Mutating a minibinder against tRNA lysidine(34) synthetase

The target is tRNA lysidine(34) synthetase from Phascolarctobacterium.

Target sequence: MFSPSFPKAELEAFCARYGLRHYSEKVDVNSAWQNKGSTPCFTCAYFRRAATNRTALELGFNKVALAHHHDDAVETFLMNVLTSGQLRTFLPVTPLSKTGLTVLRPLLYYRESEIIANVSQLELQPLRNPCPYDGHTKRQDIKEHIRELESLSPEVYDHLAAAMRSAPNQELWPAQLNQKQLADKFHNFWRQKSN

Starting binder: GRRRFRVRLRDLDDDDVVVRVRLDDDDDDDRAPSYFVLGKKKKRPQVREVGGGPVVFISDDDEDESVETAAEKIIIAALYFALSSS

Computed backbone of the complex, before any changes:
């Protein structure tokens, strides 16, 4: 199965209007993950990003610009907290040191509502997302949860945004030690006592 | 008029500039601006779509396009795809 593509004629018209070149490529999503065993449906975005990065390097590009916005960053931060316990989100500039490629997110500091207003003023007609899972992702679930929380406490979005900028401090629990780290700590303690 | 964003450039070093983007022409917008880094030699930006995911590739070529023009094309492309992807 190939991933869906944006409408070619609309992409070509947009690119011609603004002096951009365009290229479209289909990705075989089923073939891409069947060699890895079972994979979740959302890994389609992972494989698209990997293919995009490989293609950029093969064509001699050194940067990939992505259209993420501030709402995406906050939603991704909360999603990572809930699904993996990680304090992580998108960065505005992400060097990929292994490849020399740099990922850019030029709109990352702007809210989706600001982008909607800007897109309307430019008379751009946003393309419909061709992914069949659009609106059915964990990040979409997180977006809806944030809206529910905002109805109870209107500052929730701003507090989440503040939290994703915070560094860990002494009022957080210390990191868990693994078995080896615990064993090393135990042996060092007794060595100091018995000499 | 029809441009809803401004681009400001600040030299970072001999090879790169900082690009700052302001989506609204409101002079009292002192919020943290969007910024990113571009090389001073630019290829014409290319919209690259792989598997339904919009991306813009940027690389050097020998064409004589200013960094400001390349940055503006990148921003226009990003705005075009921002509401169509996740």

All structures and binding outcomes here are computed predictions, not assay results.

What do L23F, R48V and G53F do to the starting binder? Together they are expected to enhance affinity greatly, and this mutant becomes the template for further mutations. Binder F53 reaches target P4, F6, R48 and P130, where glycine made little contact. Binder F23 adds packing against target E114 but loses backbone hydrogen bonds, while V48 keeps target Y23 and gives up a salt bridge to E25. The added aromatic surface probably helps, though no mutation is isolated.

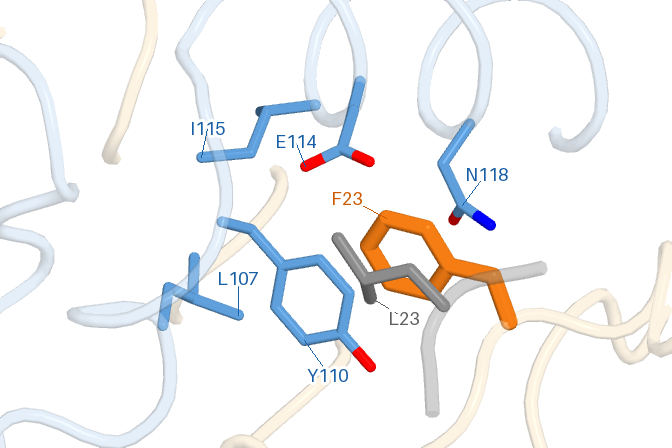
L23F beside target Y110, E114 and N118, with the old side chain gray, the new one orange and target residues blue. These views use one predicted model apiece and draw its polar contacts as dashes; a bond that most other predictions lack is treated as absent in the text.

How does the template respond to F36M, V50I and D60P? The combination is expected to reduce affinity. Binder P60 forfeits hydrogen bonds to target N62 and a salt bridge to K63. The pose shifts, and binder position 50 leaves target A51, T52 and T55 for F6, while binder M36 keeps its partners. Either lost anchor could be responsible.

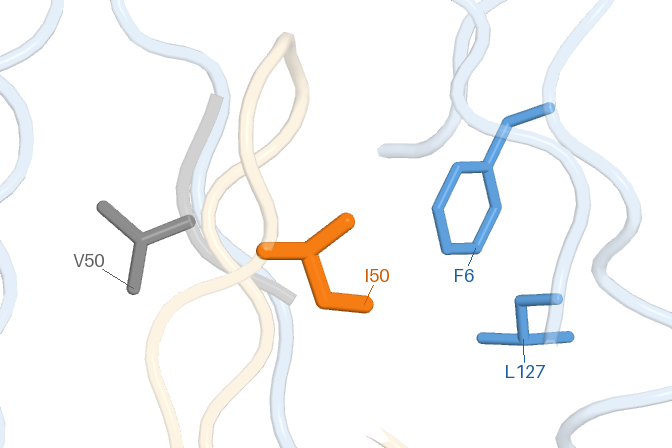
V50I near target F6 and L127, with the old binder laid onto the new pose.

What about P54Y alone, in the binder's fifth strand? It is expected to reduce affinity. Proline rests on target F6 and L11, whereas tyrosine touches F2, F6, K26 and P130 and hydrogen-bonds to S3. The binder moves and its Y35 loses target Y109, suggesting that accommodating the ring costs more than it gains.

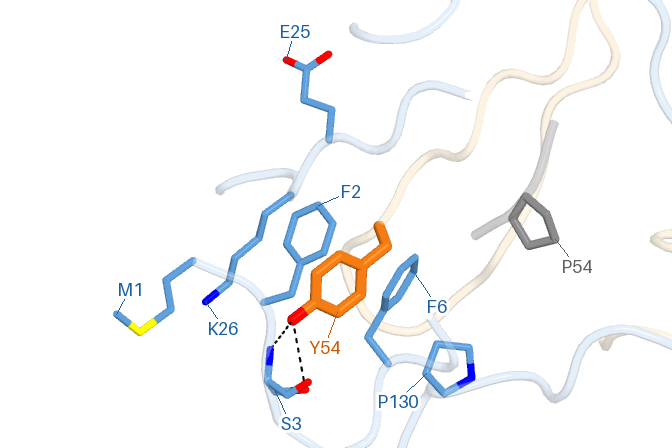
P54Y near target F2, S3, F6 and K26, with the old binder laid onto the new pose.

Where do R44M, F53A, A78F and L83Q lead? They are expected to reduce affinity sharply. No reliable pose emerges, so only the old contacts offer clues. Binder A53 lacks the ring that met target F6, F78 may crowd target A67 and L107, and Q83 brings a polar group to a position facing hydrophobic target I115, I116 and V119.

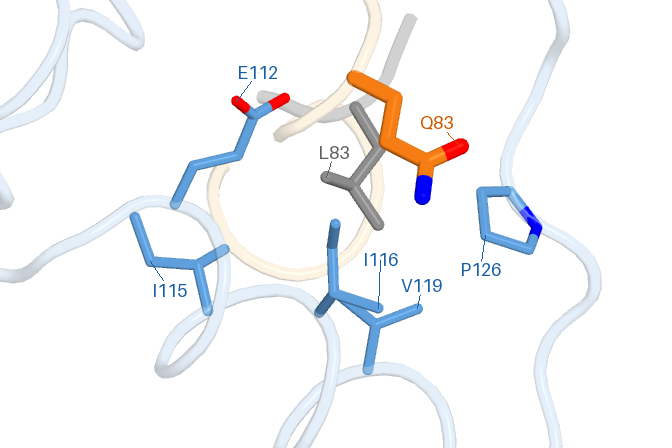
L83Q with target I115, I116, V119 and P126.

What follows from R4P, in the binder's opening loop? This mutation is expected to enhance affinity and joins the template. Proline preserves the backbone hydrogen bond to target N118 and the contact with Q121, and adds packing on N118 and L122. Its compact ring plausibly steadies the loop against this target helix.

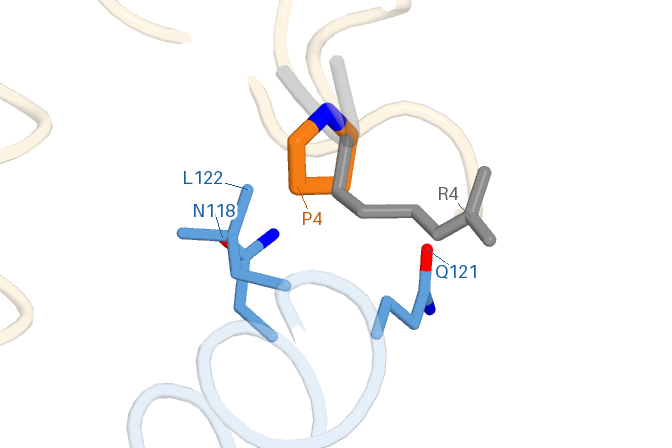
R4P beside target N118, Q121 and L122.

How does V48W, in the binder's fourth strand, fare? A large reduction in affinity is expected. Valine touches target Y23, and tryptophan extends to S24, T55 and L59 as well. Elsewhere, however, binder S34 loses contacts with target L107 and Y109, and binder V37 leaves target V93. The bulky ring may disturb how the other strands sit.

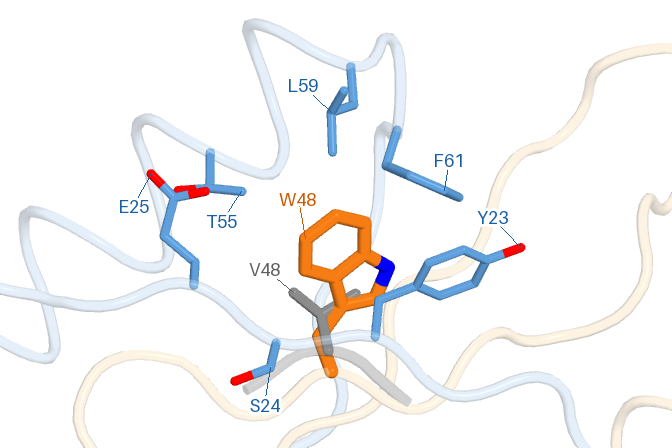
V48W among target Y23, S24, T55 and L59.

What happens with A32P, V48R and F53D? This mutant is expected to reduce affinity. Binder D53 forms a salt bridge with target R48 but loses the ring's contacts with F6 and P130. Binder P32 still meets target Y109, and the binder's restored arginine touches target Y23 and L59. The charge pair may be a poor substitute for aromatic packing, although the effects cannot be separated.

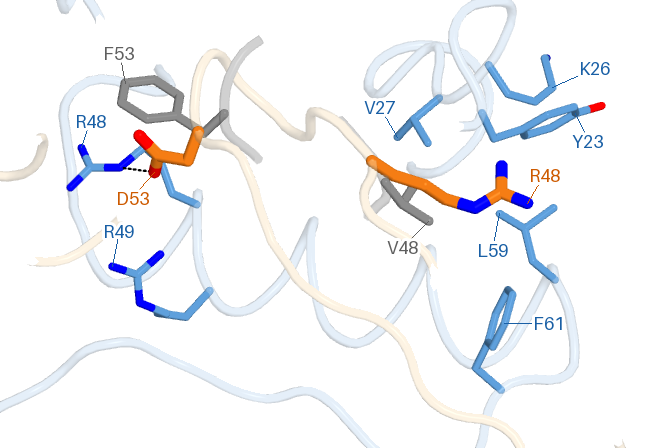
F53D and V48R with target Y23, R48 and L59.

What is the effect of S34V, V47P and Y80F? They are expected to reduce affinity greatly, and the binder cannot be placed with confidence. In the template, binder S34 hydrogen-bonds to the target backbone at P106, L108 and Y109, and binder V47 pairs its backbone with target R21 and Y23. Valine lacks serine's hydroxyl and proline lacks an amide hydrogen, so both sites probably suffer. Y80F retains the ring that lay against target F14, L124 and L127.

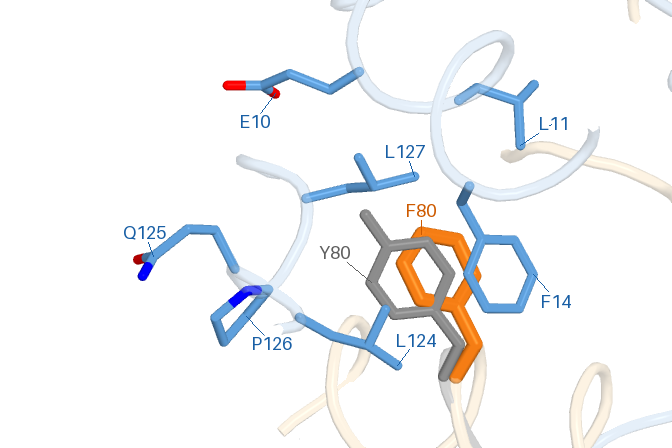
Y80F with target F14, L124 and L127.

How do R3I, F5N, G51R and I76L compare with the template? Affinity is expected to fall steeply. Replacing a glycine that made little contact, binder R51 reaches target F42 and A51 but sits near R54, where like charges may repel. Binder I3 loses target Y18, and neighboring P4 loses its packing on the target helix. Binder L76 keeps target F14 and Y18.

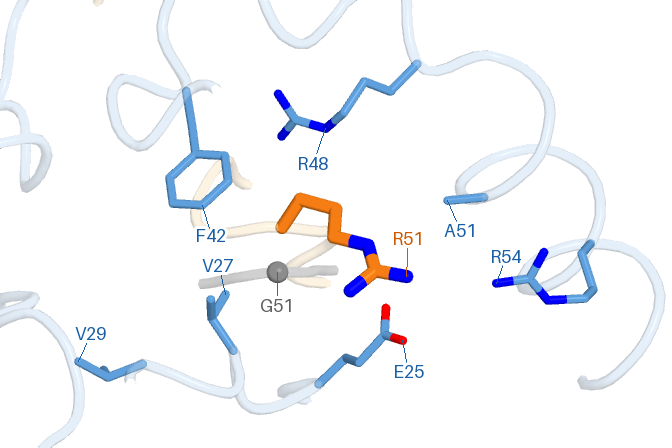
G51R near target F42, A51 and R54.

What does L38A do in the binder's third strand? It is expected to reduce affinity markedly. Leucine only grazes target K63 and L104, and alanine makes no lasting contact, which hardly explains so large an effect. Since binder S34 also loses contacts with target L107, L108 and Y109, the leucine may help hold its strand in place.

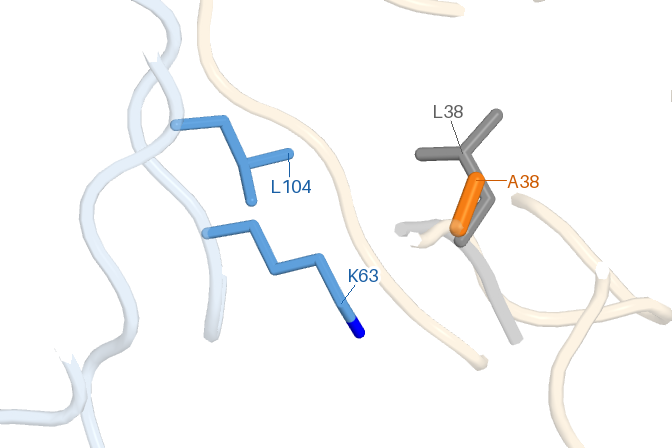
L38A beside target K63 and L104.

And F23W, F36L, G51S and V55K together? These are expected to reduce affinity substantially. In a shifted pose, binder W23 loses target E114 and I115, and binder L36 loses target L104. Binder K55 exchanges target T52 for L66, bringing a charge toward a hydrophobic residue. New hydrogen bonds from binder S51 to target E25 and V27 apparently fail to compensate.

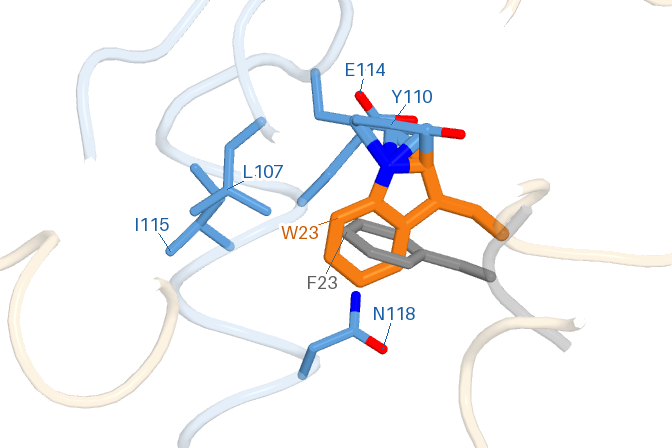
F23W with target Y110, E114, I115 and N118.

What comes of F5N, S59N and S84W? The mutant is expected to reduce affinity severely. Binder W84 spreads across target F6, P7 and L127 through P130, but loses serine's hydrogen bond to the L127 backbone. Binder N59 gains a hydrogen bond to target G60. As in the earlier mutant containing F5N, binder P4 loses packing, so F5 may support that loop despite scarcely touching the target.

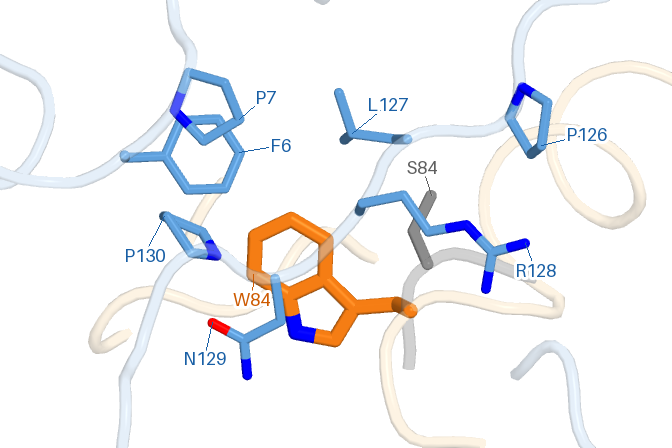
S84W near target F6, P7, L127 and P130.

How does I58M, in the binder's fifth strand, affect binding? It is expected to reduce affinity. Both residues pair with the target backbone at N62 and K63 and lie against K63, while binder A82 loses target I115. The local contacts leave the result unexplained, though a beta-branched residue may suit the strand better.

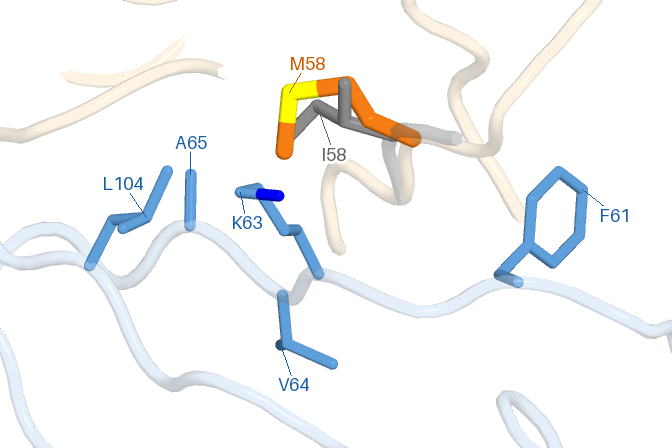
I58M beside target K63, V64 and L104.

What if the binder's helix takes K73T, A77I, A78L and A82M? This is expected to reduce affinity greatly. Binder T73 loses a hydrogen bond to target G19, and I77 meets target L20 instead of F14. Binder L78 leaves target L107 while adding A65, L66 and P106, and M82 adds target H69. Larger side chains may keep the helix from seating as closely as the alanines allow.

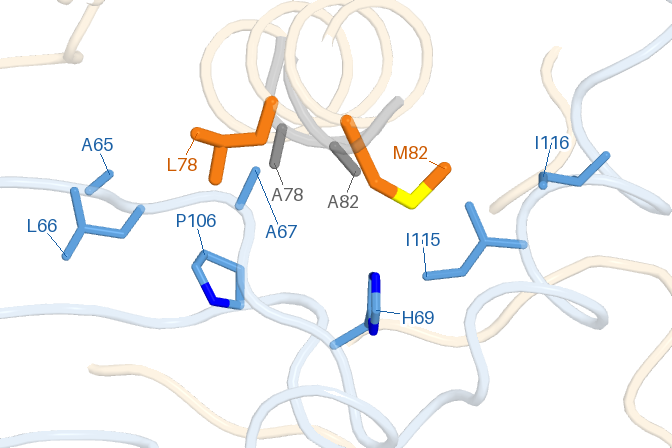
A78L and A82M with target A67, H69, P106 and I115.

What results from V37I, P45L, F57L and I58V? They are expected to enhance affinity, and all are carried forward. Binder I37 and L45 keep target V93 and L20 respectively, and V58 keeps its backbone pairing. Binder L57 retains target A56, F61 and V64 but releases T52 and T55. These contacts do not clearly explain the gain. Removing a strand proline while keeping beta branching at position 58 may help, but no single mutation can be credited.

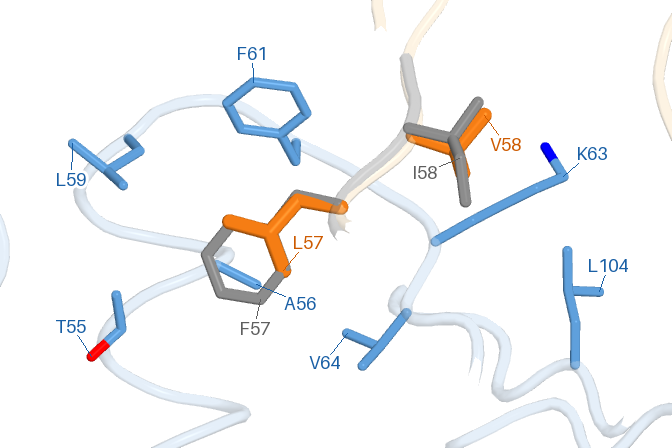
F57L and I58V with target A56, F61, K63 and V64.

This last mutant is the best design overall and is expected to enhance affinity greatly over the start. It carries R4P, L23F, V37I, P45L, R48V, G53F, F57L and I58V.

Final binder: GRRPFRVRLRDLDDDDVVVRVRFDDDDDDDRAPSYFILGKKKKRLQVVEVGGFPVVLVSDDDEDESVETAAEKIIIAALYFALSSS

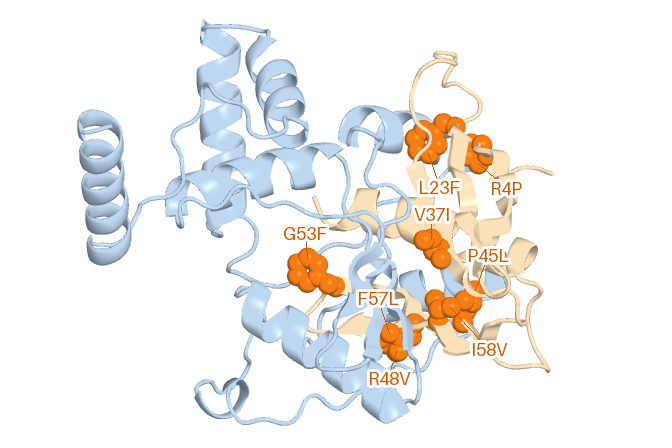
The final complex, with the target pale blue, the binder pale orange and side chains that differ from the start as orange spheres.

Against this target, the predictions favor backbone pairing supported by well-fitted hydrophobic side chains. Beta-branched binder V47 and V58 pair with target R21 and Y23 and with N62 and K63, while the hydroxyl of binder S34 holds the target backbone around P106 to Y109. The favored designs place binder P4 and F23 against the target helix around N118, and binder F53 against target R48. Along the binder's helix, they keep alanines at 77, 78 and 82, leucines at 79 and 83 against target V119, and an aromatic ring at 80 against target F14.

The predictions disfavor large rings at binder positions 48 and 54, methionine at 58 and trimming L38. Less certainly, because these mutations came in groups, they disfavor proline at 47 or 60, new charges at 51, 53 or 55, and bulk in place of the helix alanines. They tend to reward added contacts only when the existing anchors stay seated.